Student: Which surface of the target, a thioredoxin family protein from Cytophagales, does this antibody Fv cover? These are the starting sequences.

Target: MKKASATQPNTALRSAQSAVLLIFFMPANLNTHPHRALLTALAESIQAQFGSHLRVLQIDEVENPDVMSSFGITETPTFVLVKQGVELWRQVGICTEKVLVSLIRQHLTDNK

Starting Fv: VH: QVQLQESGPGLVAPSQSLSITCTVSGFPLRYYPINWVRQPPGKGLEWLGMIASDGITEYNSALKSRLSISKDNSKSQVFLKMNSLHTDDTARYYCARLRNYGMAYWGQGTTVTVSS VL: DIVLTQSPASLSASVGETVTITCRASGNVKKLLAWYQQKQGKSPQLLVYYASRLADGVPSRFSGSGSGTQYSLKINSLQPDDFGSYYCQHQYTPPTFGGGTKLEIK

Co-folded model of the target and the binder:
């Protein structure tokens, strides 16, 4: 059995059906450190609420310059929801966790 | 350059409804939340609500039952409606947009007087 | 909802003085705290965001500080253009504004 090896199910569960939330923020440095901690806490809370139905990624210019450019990010924070290679929505600017969770739920069909 | 401009009715009778339009330019409204803020004469600023990029709204809990925010991305317009007006709703009404972590862009505001 | 309490409500000062305005939150706002200046008849203008970051074009004589529930705005060497009203605002939960501080020339 070449493809459906029984020992790798978690990689298969992260297939094209899983959504990805990209959180774009300023490059990490001393002046932006508190902003990163805030966004990391937000990302962790959202990740915990959605489990395997959503993958939350934090993106900055230093670590991922091509991703920043590809999405045309000019202000941070910016939130982008992608599913199956298609951008479903984006929001430029911070908002409450409640608003973010509501936006994400609107575009996901999965009920954990 | 980012611009916001409010347009409202000026004078409205008590118990009627208020409708204000915020027209934006210099950015694509579809991707940016817009906040509404009011200021009664001689008093401080009061946040009313916001509409997120995808149309999700959040409202001041004290006013939620009377407020409705909507938008038309193709016209670059955001709409505030407030029902069941009182004379206490007399204020200057603003729309504003965030930059980074603060409301950096404000309209000039429009004054609404609620009086018989 | 988190309540912001500004003090003082009004303040008289002379050109060249240094003043401090405080904003106390009823709960932790995680440095999502902004300061605005409003001159008579004008729209608010952002001075400080994220507790301590100056908005573009704001003179360095303005500074913000604080964390948790206690925040302040300091204005060094007051200029005639600095007189007006100041508001704090948080964005951690549904946003709210402080009651304002009116800074008047002595």
């Amino acid at each position: 059995m070449k493809k459906a090896s029984a020992t790798q199910p978690n990689t298969a569960l992260r297939s094209a059906q899983s959504a990805v939330l990209l959180i774009f923020f300023m490059p990490a440095n001393l002046n932006t450190h508190p902003h990163r901690a805030l966004l990391t806490a937000l990302a962790e809370s959202i990740q915990a609420q959605f489990g395997s139905h959503l993958r939350v990624l934090q993106i900055d210019e230093v670590e991922n310059p091509d991703v920043m450019s590809s999405f045309g990010i000019t202000e941070t924070p910016t939130f982008v929801l992608v599913k199956q290679g298609v951008e479903l929505w984006r929001q430029v600017g911070i908002c409450t966790e409640k608003v973010l969770v509501s936006l994400i739920r609107q575009h996901l069909t999965d009920n954990k | 350059q980012v611009q916001l401009q409010e347009s409202g009715p000026g004078l409205v009778a008590p118990s009627q409804s208020l409708s204000i339009t915020c027209t934006v330019s210099g950015f694509p409204l579809r991707y940016y939340p817009i906040n509404w803020v009011r200021q009664p004469p001689g008093k401080g600023l009061e946040w009313l609500g916001m509409i997120a990029s995808d149309g999700i709204t959040e409202y001041n809990s004290a006013l939620k039952s009377r407020l409705s925010i909507s938008k038309d991305n193709s016209k670059s317009q955001v709409f505030l409606k407030m029902n069941s007006l009182h004379t206490d709703d007399t204020a200057r009404y603003y729309c504003a947009r965030l930059r980074n972590y603060g409301m950096a862009y404000w309209g000039q505001g429009t004054t609404v007087t609620v009086s018989s | 909802d988190i309540v912001l309490t500004q003090s003082p409500a009004s303040l008289s000062a002379s050109v060249g003085e240094t003043v401090t305005i405080t904003c106390r939150a009823s709960g932790n706002v995680k440095k999502l705290l902004a300061w605005y200046q409003q001159k008579q008849g004008k729209s608010p203008q952002l001075l400080v965001y994220y507790a301590s970051r100056l908005a573009d074009g704001v003179p360095s004589r303005f500074s913000g500080s604080g964390s948790g529930t206690q925040y302040s705005l300091k204005i060094n060497s007051l200029q005639p253009d600095d007189f007006g009203s100041y508001y704090c605002q948080h964005q951690y939960t549904p946003p709210t504004f402080g009651g304002g501080t009116k800074l008047e020339i002595k």

Tutor: It covers the strand from W89 to V92, the loops bearing E75, P77 and I94, and helical patches around H35 and L103. Binder residues carry H: for the heavy chain or L: for the light, numbered sequentially along each; target residues have no prefix. Every structure and outcome here is computed, and none rests on a binding measurement.

Student: What does H:S53R do?

Tutor: It comes out far behind the starting design in the prediction. In CDR-H2, H:S53 lies against Q91 and hydrogen-bonds to it and to the R90 backbone. With arginine, the antibody has no reliable placement. A long, charged side chain probably cannot fit so close to the strand.

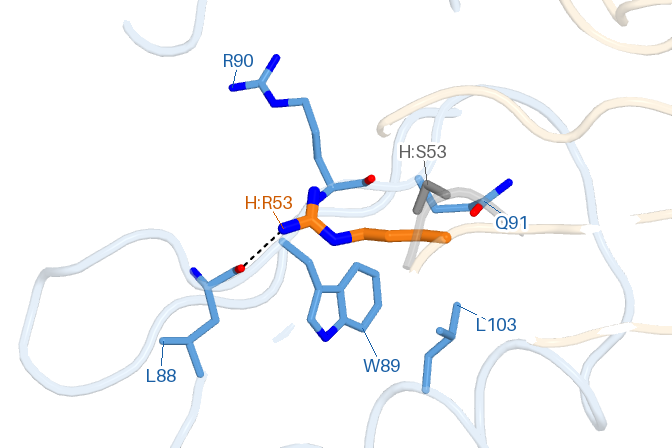
H:S53R near W89, R90 and Q91, with the old side chain gray, the new one orange and target residues blue. In every panel, a dashed line is a polar contact in that particular model; the description keeps to bonds found in a majority of the models.

Student: And H:Y101K, in CDR-H3?

Tutor: The calculation strongly disfavors it. The tyrosine rests against H35, P77 and I94, whereas the lysine mutant has no dependable binding arrangement. This largely nonpolar patch presumably suits a broad ring better than a flexible chain ending in a charge.

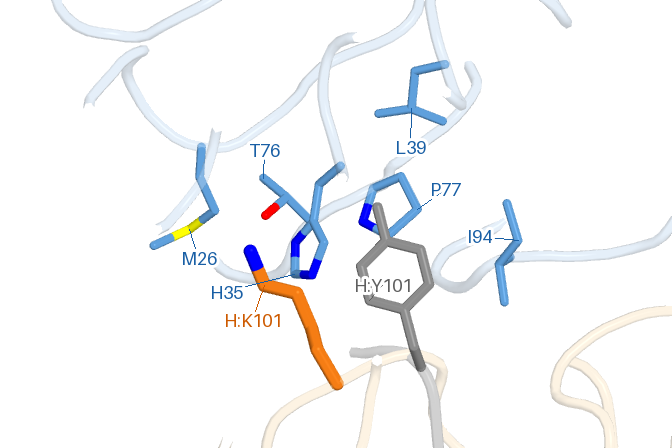
H:Y101K laid onto the earlier pose, near H35, P77 and I94.

Student: How about H:R30H/H:R97T/L:Y92G?

Tutor: That mutant is far inferior by the score, and its position on the target is uncertain. H:R30 only grazes R90, as L:Y92 does T96, but H:R97 forms a salt bridge with E75 that threonine cannot replace. That loss is a plausible cause, though the three changes cannot be separated.

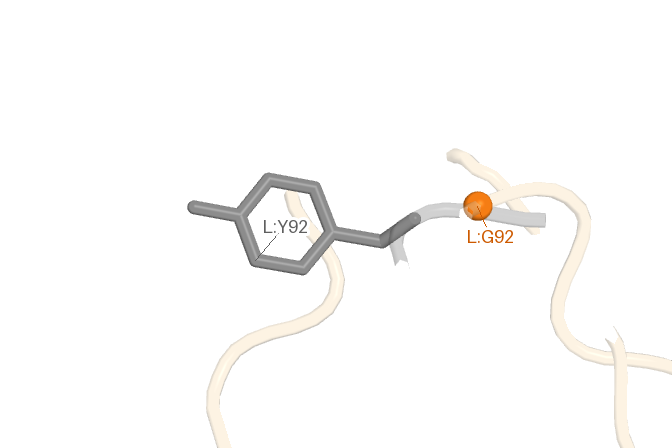
L:Y92G laid onto the earlier pose, with no target residue close enough to draw.

Student: What happens with H:L98Q?

Tutor: It is predicted to strengthen binding and becomes the incumbent, the design to beat. This CDR-H3 leucine sits against I94, while glutamine just brushes E75, G93 and I94. Elsewhere, H:Y101 gains a hydrogen bond to H35, H:I56 reaches S102 and L:K31 meets P34. The H:D54 bond to H107 is lost, as are the contacts of H:A52 with L103 and L:L32 with L38. An amide may suit the exposed loop backbone, but these exchanges do not clearly explain the gain.

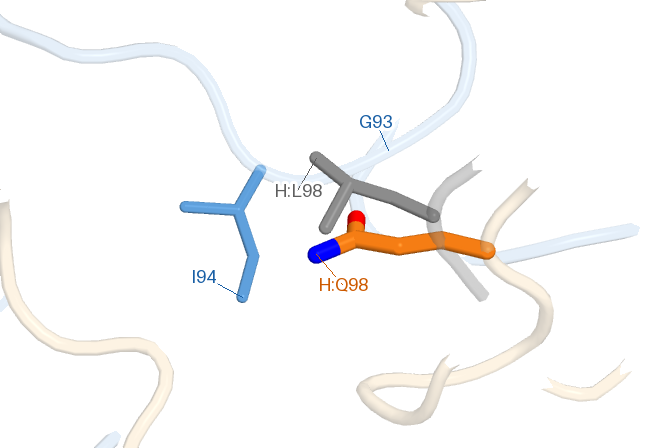
H:L98Q beside G93 and I94.

Student: Where does H:Y32L stand?

Tutor: Far behind the incumbent in the prediction. This CDR-H1 tyrosine leans on V92, and with leucine no trustworthy complex emerges. Leucine is also hydrophobic, so the ring's shape or reach probably matters.

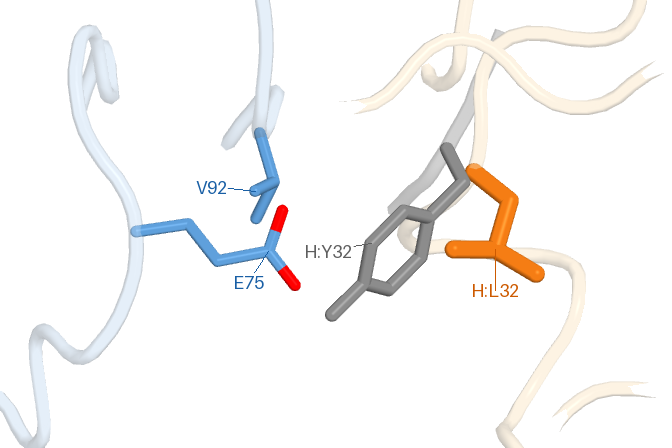
H:Y32L laid onto the earlier pose, near E75 and V92.

Student: What about L:K31N, in CDR-L1?

Tutor: The calculation favors it, so it joins H:L98Q in the incumbent. Lysine lies against P34, and asparagine scarcely reaches it, but neighboring L:L32 recovers its contact with L38. The shorter, neutral side chain may let the loop settle against the helix.

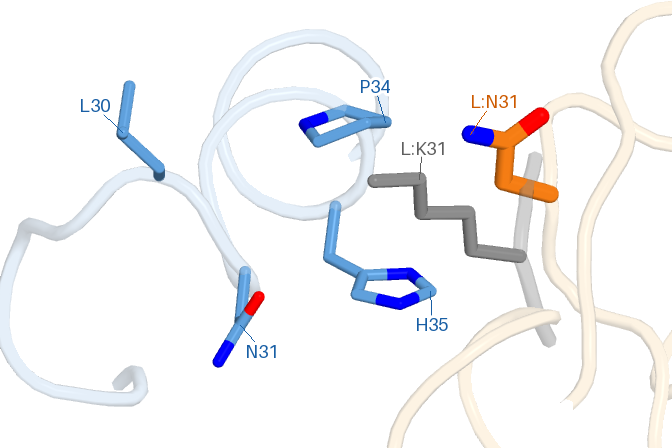
L:K31N near N31, P34 and H35.

Student: How does H:D54Q/L:S52H/L:R53S fare?

Tutor: It is superior by the score, and all three changes carry forward. Aspartate at H:54 contacts L103, while the longer, uncharged glutamine spans W89 as well. In CDR-L2, histidine brings L:52 into faint contact with target N31, and serine at L:53 hydrogen-bonds to N31 in place of arginine's glancing contacts with M26, N29 and T32. A hydrogen bond from H:Q98 to the I94 backbone is lost. Wider coverage of the hydrophobic patch may help, but no change earns the credit alone.

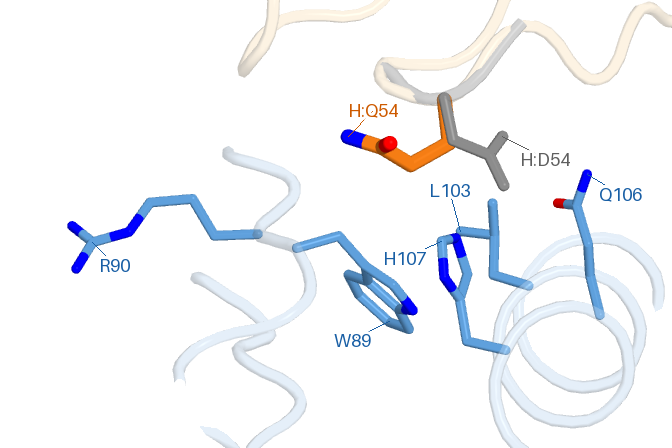
H:D54Q near W89, L103, Q106 and H107.

Student: And H:Y32V/H:E58D/H:Y101L?

Tutor: This combination is predicted to weaken binding. Valine at H:32 hardly reaches V92. Aspartate at H:58 trades glutamate's V99 contact for a salt bridge with K98. Leucine at H:101 keeps I94 but exchanges M26 and P77 for H35 and L38. The antibody shifts, gaining backbone bonds at I94 and P34 while losing the L:S53 bond to N31. The new bonds may not repay the removal of two aromatic rings.

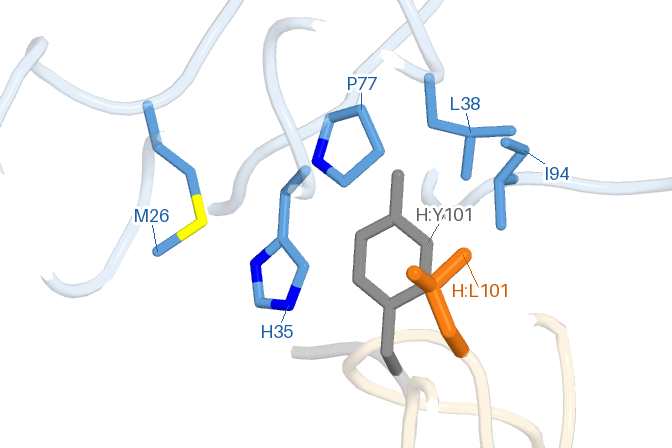
H:Y101L among M26, H35, L38, P77 and I94.

Student: What comes of H:S53T/L:N31S/L:H52D?

Tutor: It comes out ahead in the prediction and takes over as incumbent. Threonine keeps the bonds to the R90 backbone and from its own backbone to Q91. It loses serine's other Q91 bond, but now nestles against W89, R90 and L103 as well as Q91, plausibly thanks to its extra methyl. Both light-chain positions lose contact, including the L:N31 backbone bond to H35, and L:S53 releases N31. Meanwhile H:E58 bonds to T96, and H:Q98 meets G93 and regains the I94 backbone. The benefit belongs to the whole set.

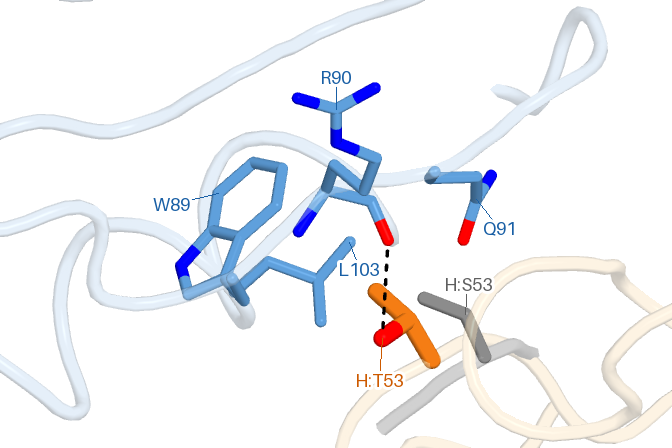
H:S53T beside W89, R90, Q91 and L103.

Student: Where does H:T53S/H:Q54S/L:D52N land?

Tutor: It is inferior by the score. Serine at H:53 adds hydrogen bonds to W89 and Q91 but gives up threonine's close fit with W89, R90 and L103. Serine at H:54 keeps W89 and loses L103, while L:N52 only skims N31. H:E58 also lets go of T96 and V99, and H:Q98 of G93. Nonpolar contact seems worth more here than added hydrogen bonds.

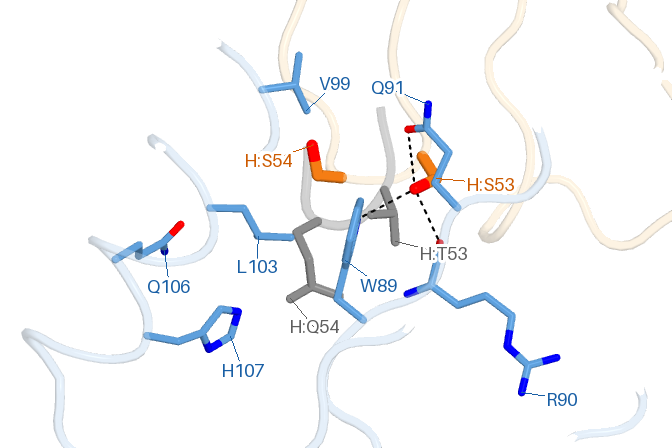
H:T53S/H:Q54S near W89, R90, Q91 and L103.

Student: What does H:Q54N/L:T93N/L:P94G give?

Tutor: A mutant that is heavily disfavored by the calculation. Asparagine at H:54 keeps L103 and bonds to Q106 but leaves W89. H:T53 loses W89 and R90, including the backbone bond, despite gaining a bond to Q91; H:R99 picks up E75. Both CDR-L3 positions lose their faint contact with T96. A looser hold on the strand may be responsible, though replacing proline with glycine could also slacken CDR-L3.

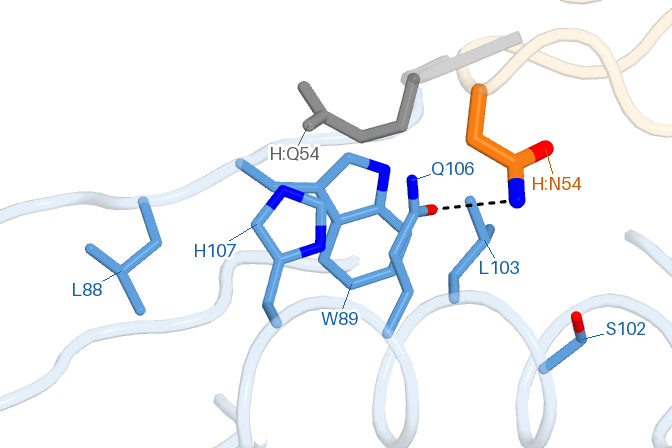
H:Q54N near W89, L103, Q106 and H107.

Student: And H:Q54N/H:Q98N/H:Y101F?

Tutor: That one falls behind in the prediction. Asparagine at H:54 bonds to H107 instead of covering W89 and L103, and H:T53 loses W89 too. Asparagine at H:98 gives up G93 and the I94 backbone bond, merely brushing E75 and I94. Phenylalanine keeps the tyrosine's partners and adds M26, so the shortened amides are the likelier cause.

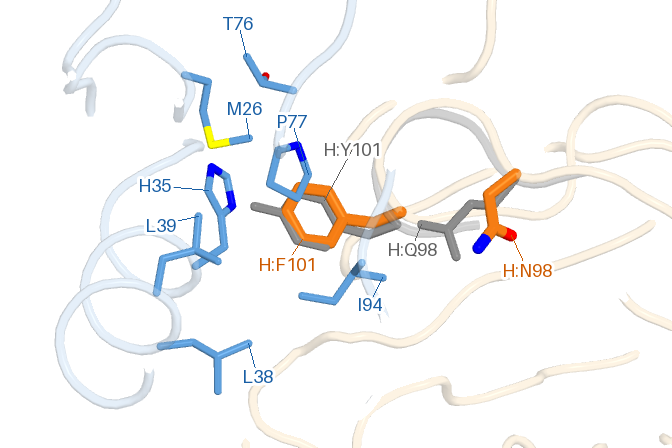
H:Y101F/H:Q98N, with H35, P77 and I94 among the target residues drawn.

Student: What about the framework change L:Y49W?

Tutor: It is about level by the score, so the incumbent stays. Tyrosine only just reaches H35, and the larger tryptophan rests against it. That extra contact apparently adds little.

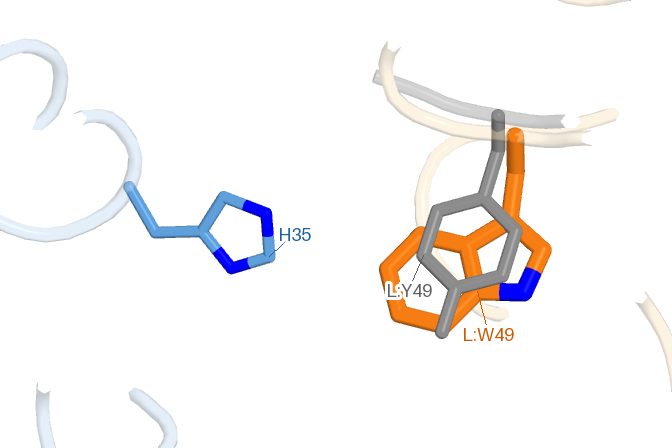
L:Y49W beside H35.

Student: How does H:I56V compare?

Tutor: Predicted binding is essentially unchanged, and the incumbent keeps isoleucine. Both branched, nonpolar side chains touch V99, S102 and L103 on the helix, so isoleucine's extra carbon seems dispensable.

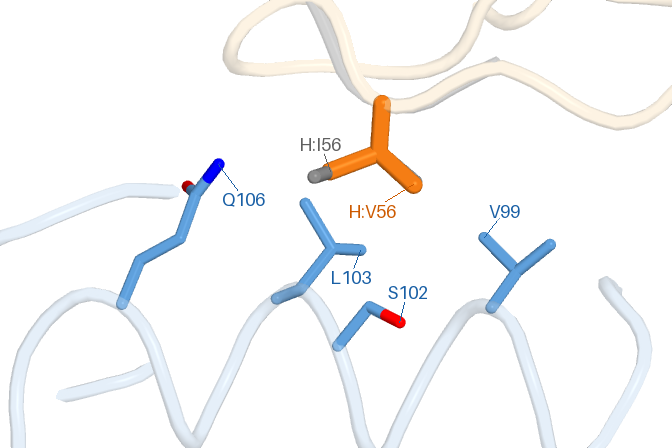
H:I56V near V99, S102, L103 and Q106.

Student: And H:I56R/H:R97Y/H:Y101I?

Tutor: It is predicted to weaken binding greatly, with no credible placement on the target. It puts a charge where H:I56 meets V99 and L103, removes the salt bridge to E75, and takes away the ring facing H35, P77 and I94. Any of these could be costly.

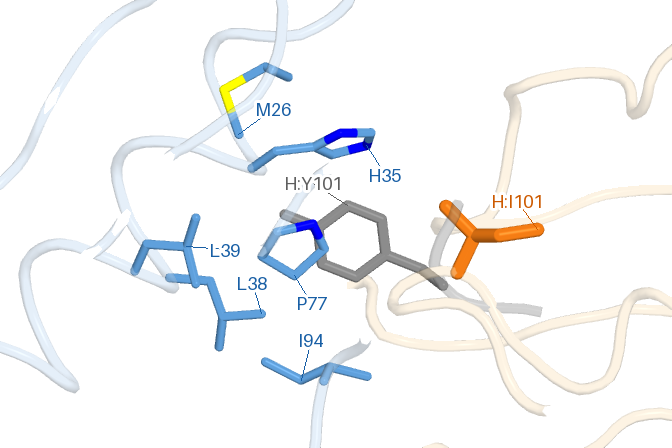
H:Y101I laid onto the earlier pose, near H35, P77 and I94.

Student: What is the result of H:Q98F/H:Y101R/L:Y50M?

Tutor: It trails the incumbent by a wide margin in the prediction. Phenylalanine at H:98 finds no lasting contact, forfeiting G93 and I94. Arginine at H:101 leaves the tyrosine's patch and only grazes M26 and T76. Methionine at L:50 keeps H35 but loses L38 and P34, including the backbone bond made by tyrosine. L:T93 gains T96 while H:E58 loses its bond there. Several anchors go together, so the blame cannot be divided.

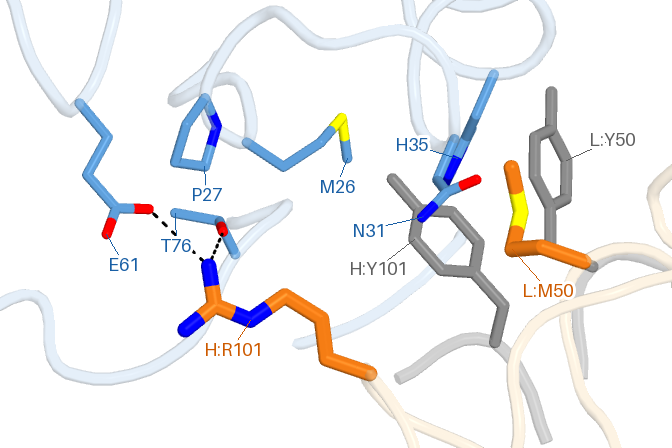
H:Y101R/L:Y50M near M26, H35 and T76, with the old binder laid onto the new pose.

Student: What does H:Y31Q do?

Tutor: The calculation has no real preference, and the tyrosine stays. Glutamine preserves the R90 contact and the backbone-to-backbone hydrogen bond with V92, and it adds a contact with V92. That bond needs no particular side chain, which may explain the tolerance.

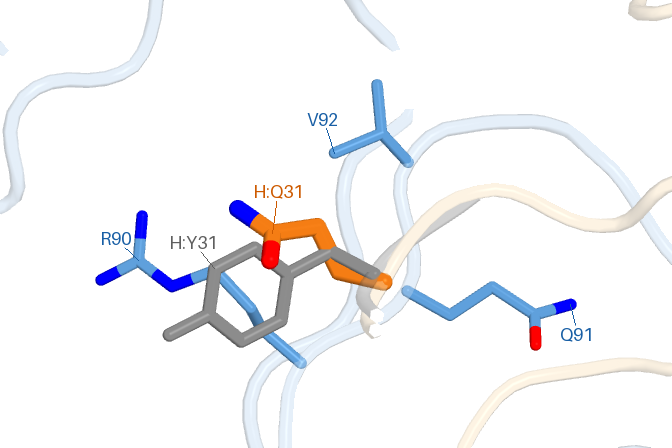
H:Y31Q beside R90, Q91 and V92.

Student: Which design is best overall?

Tutor: The incumbent carrying H:S53T/H:D54Q/H:L98Q/L:K31S/L:S52D/L:R53S. It comes out far ahead of the start in the prediction, and its interface is modelled with confidence.

Final Fv: VH: QVQLQESGPGLVAPSQSLSITCTVSGFPLRYYPINWVRQPPGKGLEWLGMIATQGITEYNSALKSRLSISKDNSKSQVFLKMNSLHTDDTARYYCARQRNYGMAYWGQGTTVTVSS VL: DIVLTQSPASLSASVGETVTITCRASGNVKSLLAWYQQKQGKSPQLLVYYADSLADGVPSRFSGSGSGTQYSLKINSLQPDDFGSYYCQHQYTPPTFGGGTKLEIK

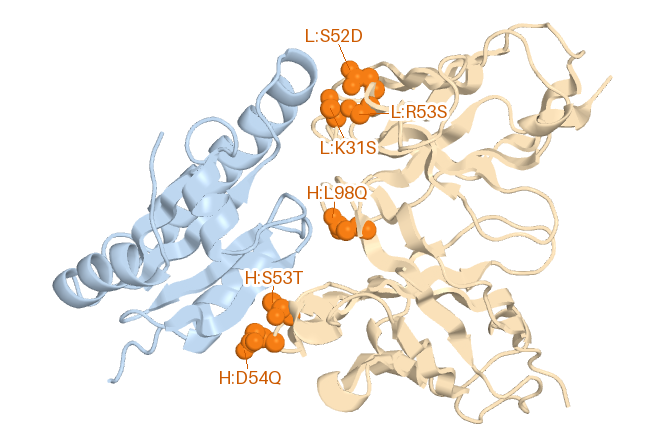
The whole final complex, with the target pale blue, the binder pale orange and side chains that differ from the start as orange spheres.

Student: So what does this target want from a binder?

Tutor: Along the strand, the predictions favor a backbone bond from H:31 to V92, tyrosine at H:32, and a small hydroxyl-bearing residue at H:53, which is threonine in the best combination. Glutamine at H:54 spans W89 and L103, while isoleucine or valine at H:56 covers the adjacent helix. Around the loops, they favor glutamine at H:98 by G93 and I94 and an aromatic ring at H:101 over H35, P77 and I94. The best design also keeps H:R97 paired with E75, H:E58 by T96 and V99, and L:Y50 against P34, H35 and L38, although these are only changed in combinations.

The calculation disfavors arginine at H:53, lysine at H:101 and leucine at H:32, as well as the combinations that shorten the glutamines or remove H:R97. An extra hydrogen bond or salt bridge is not enough by itself: the favored designs keep their polar anchors together with a close fit over W89, I94 and L103.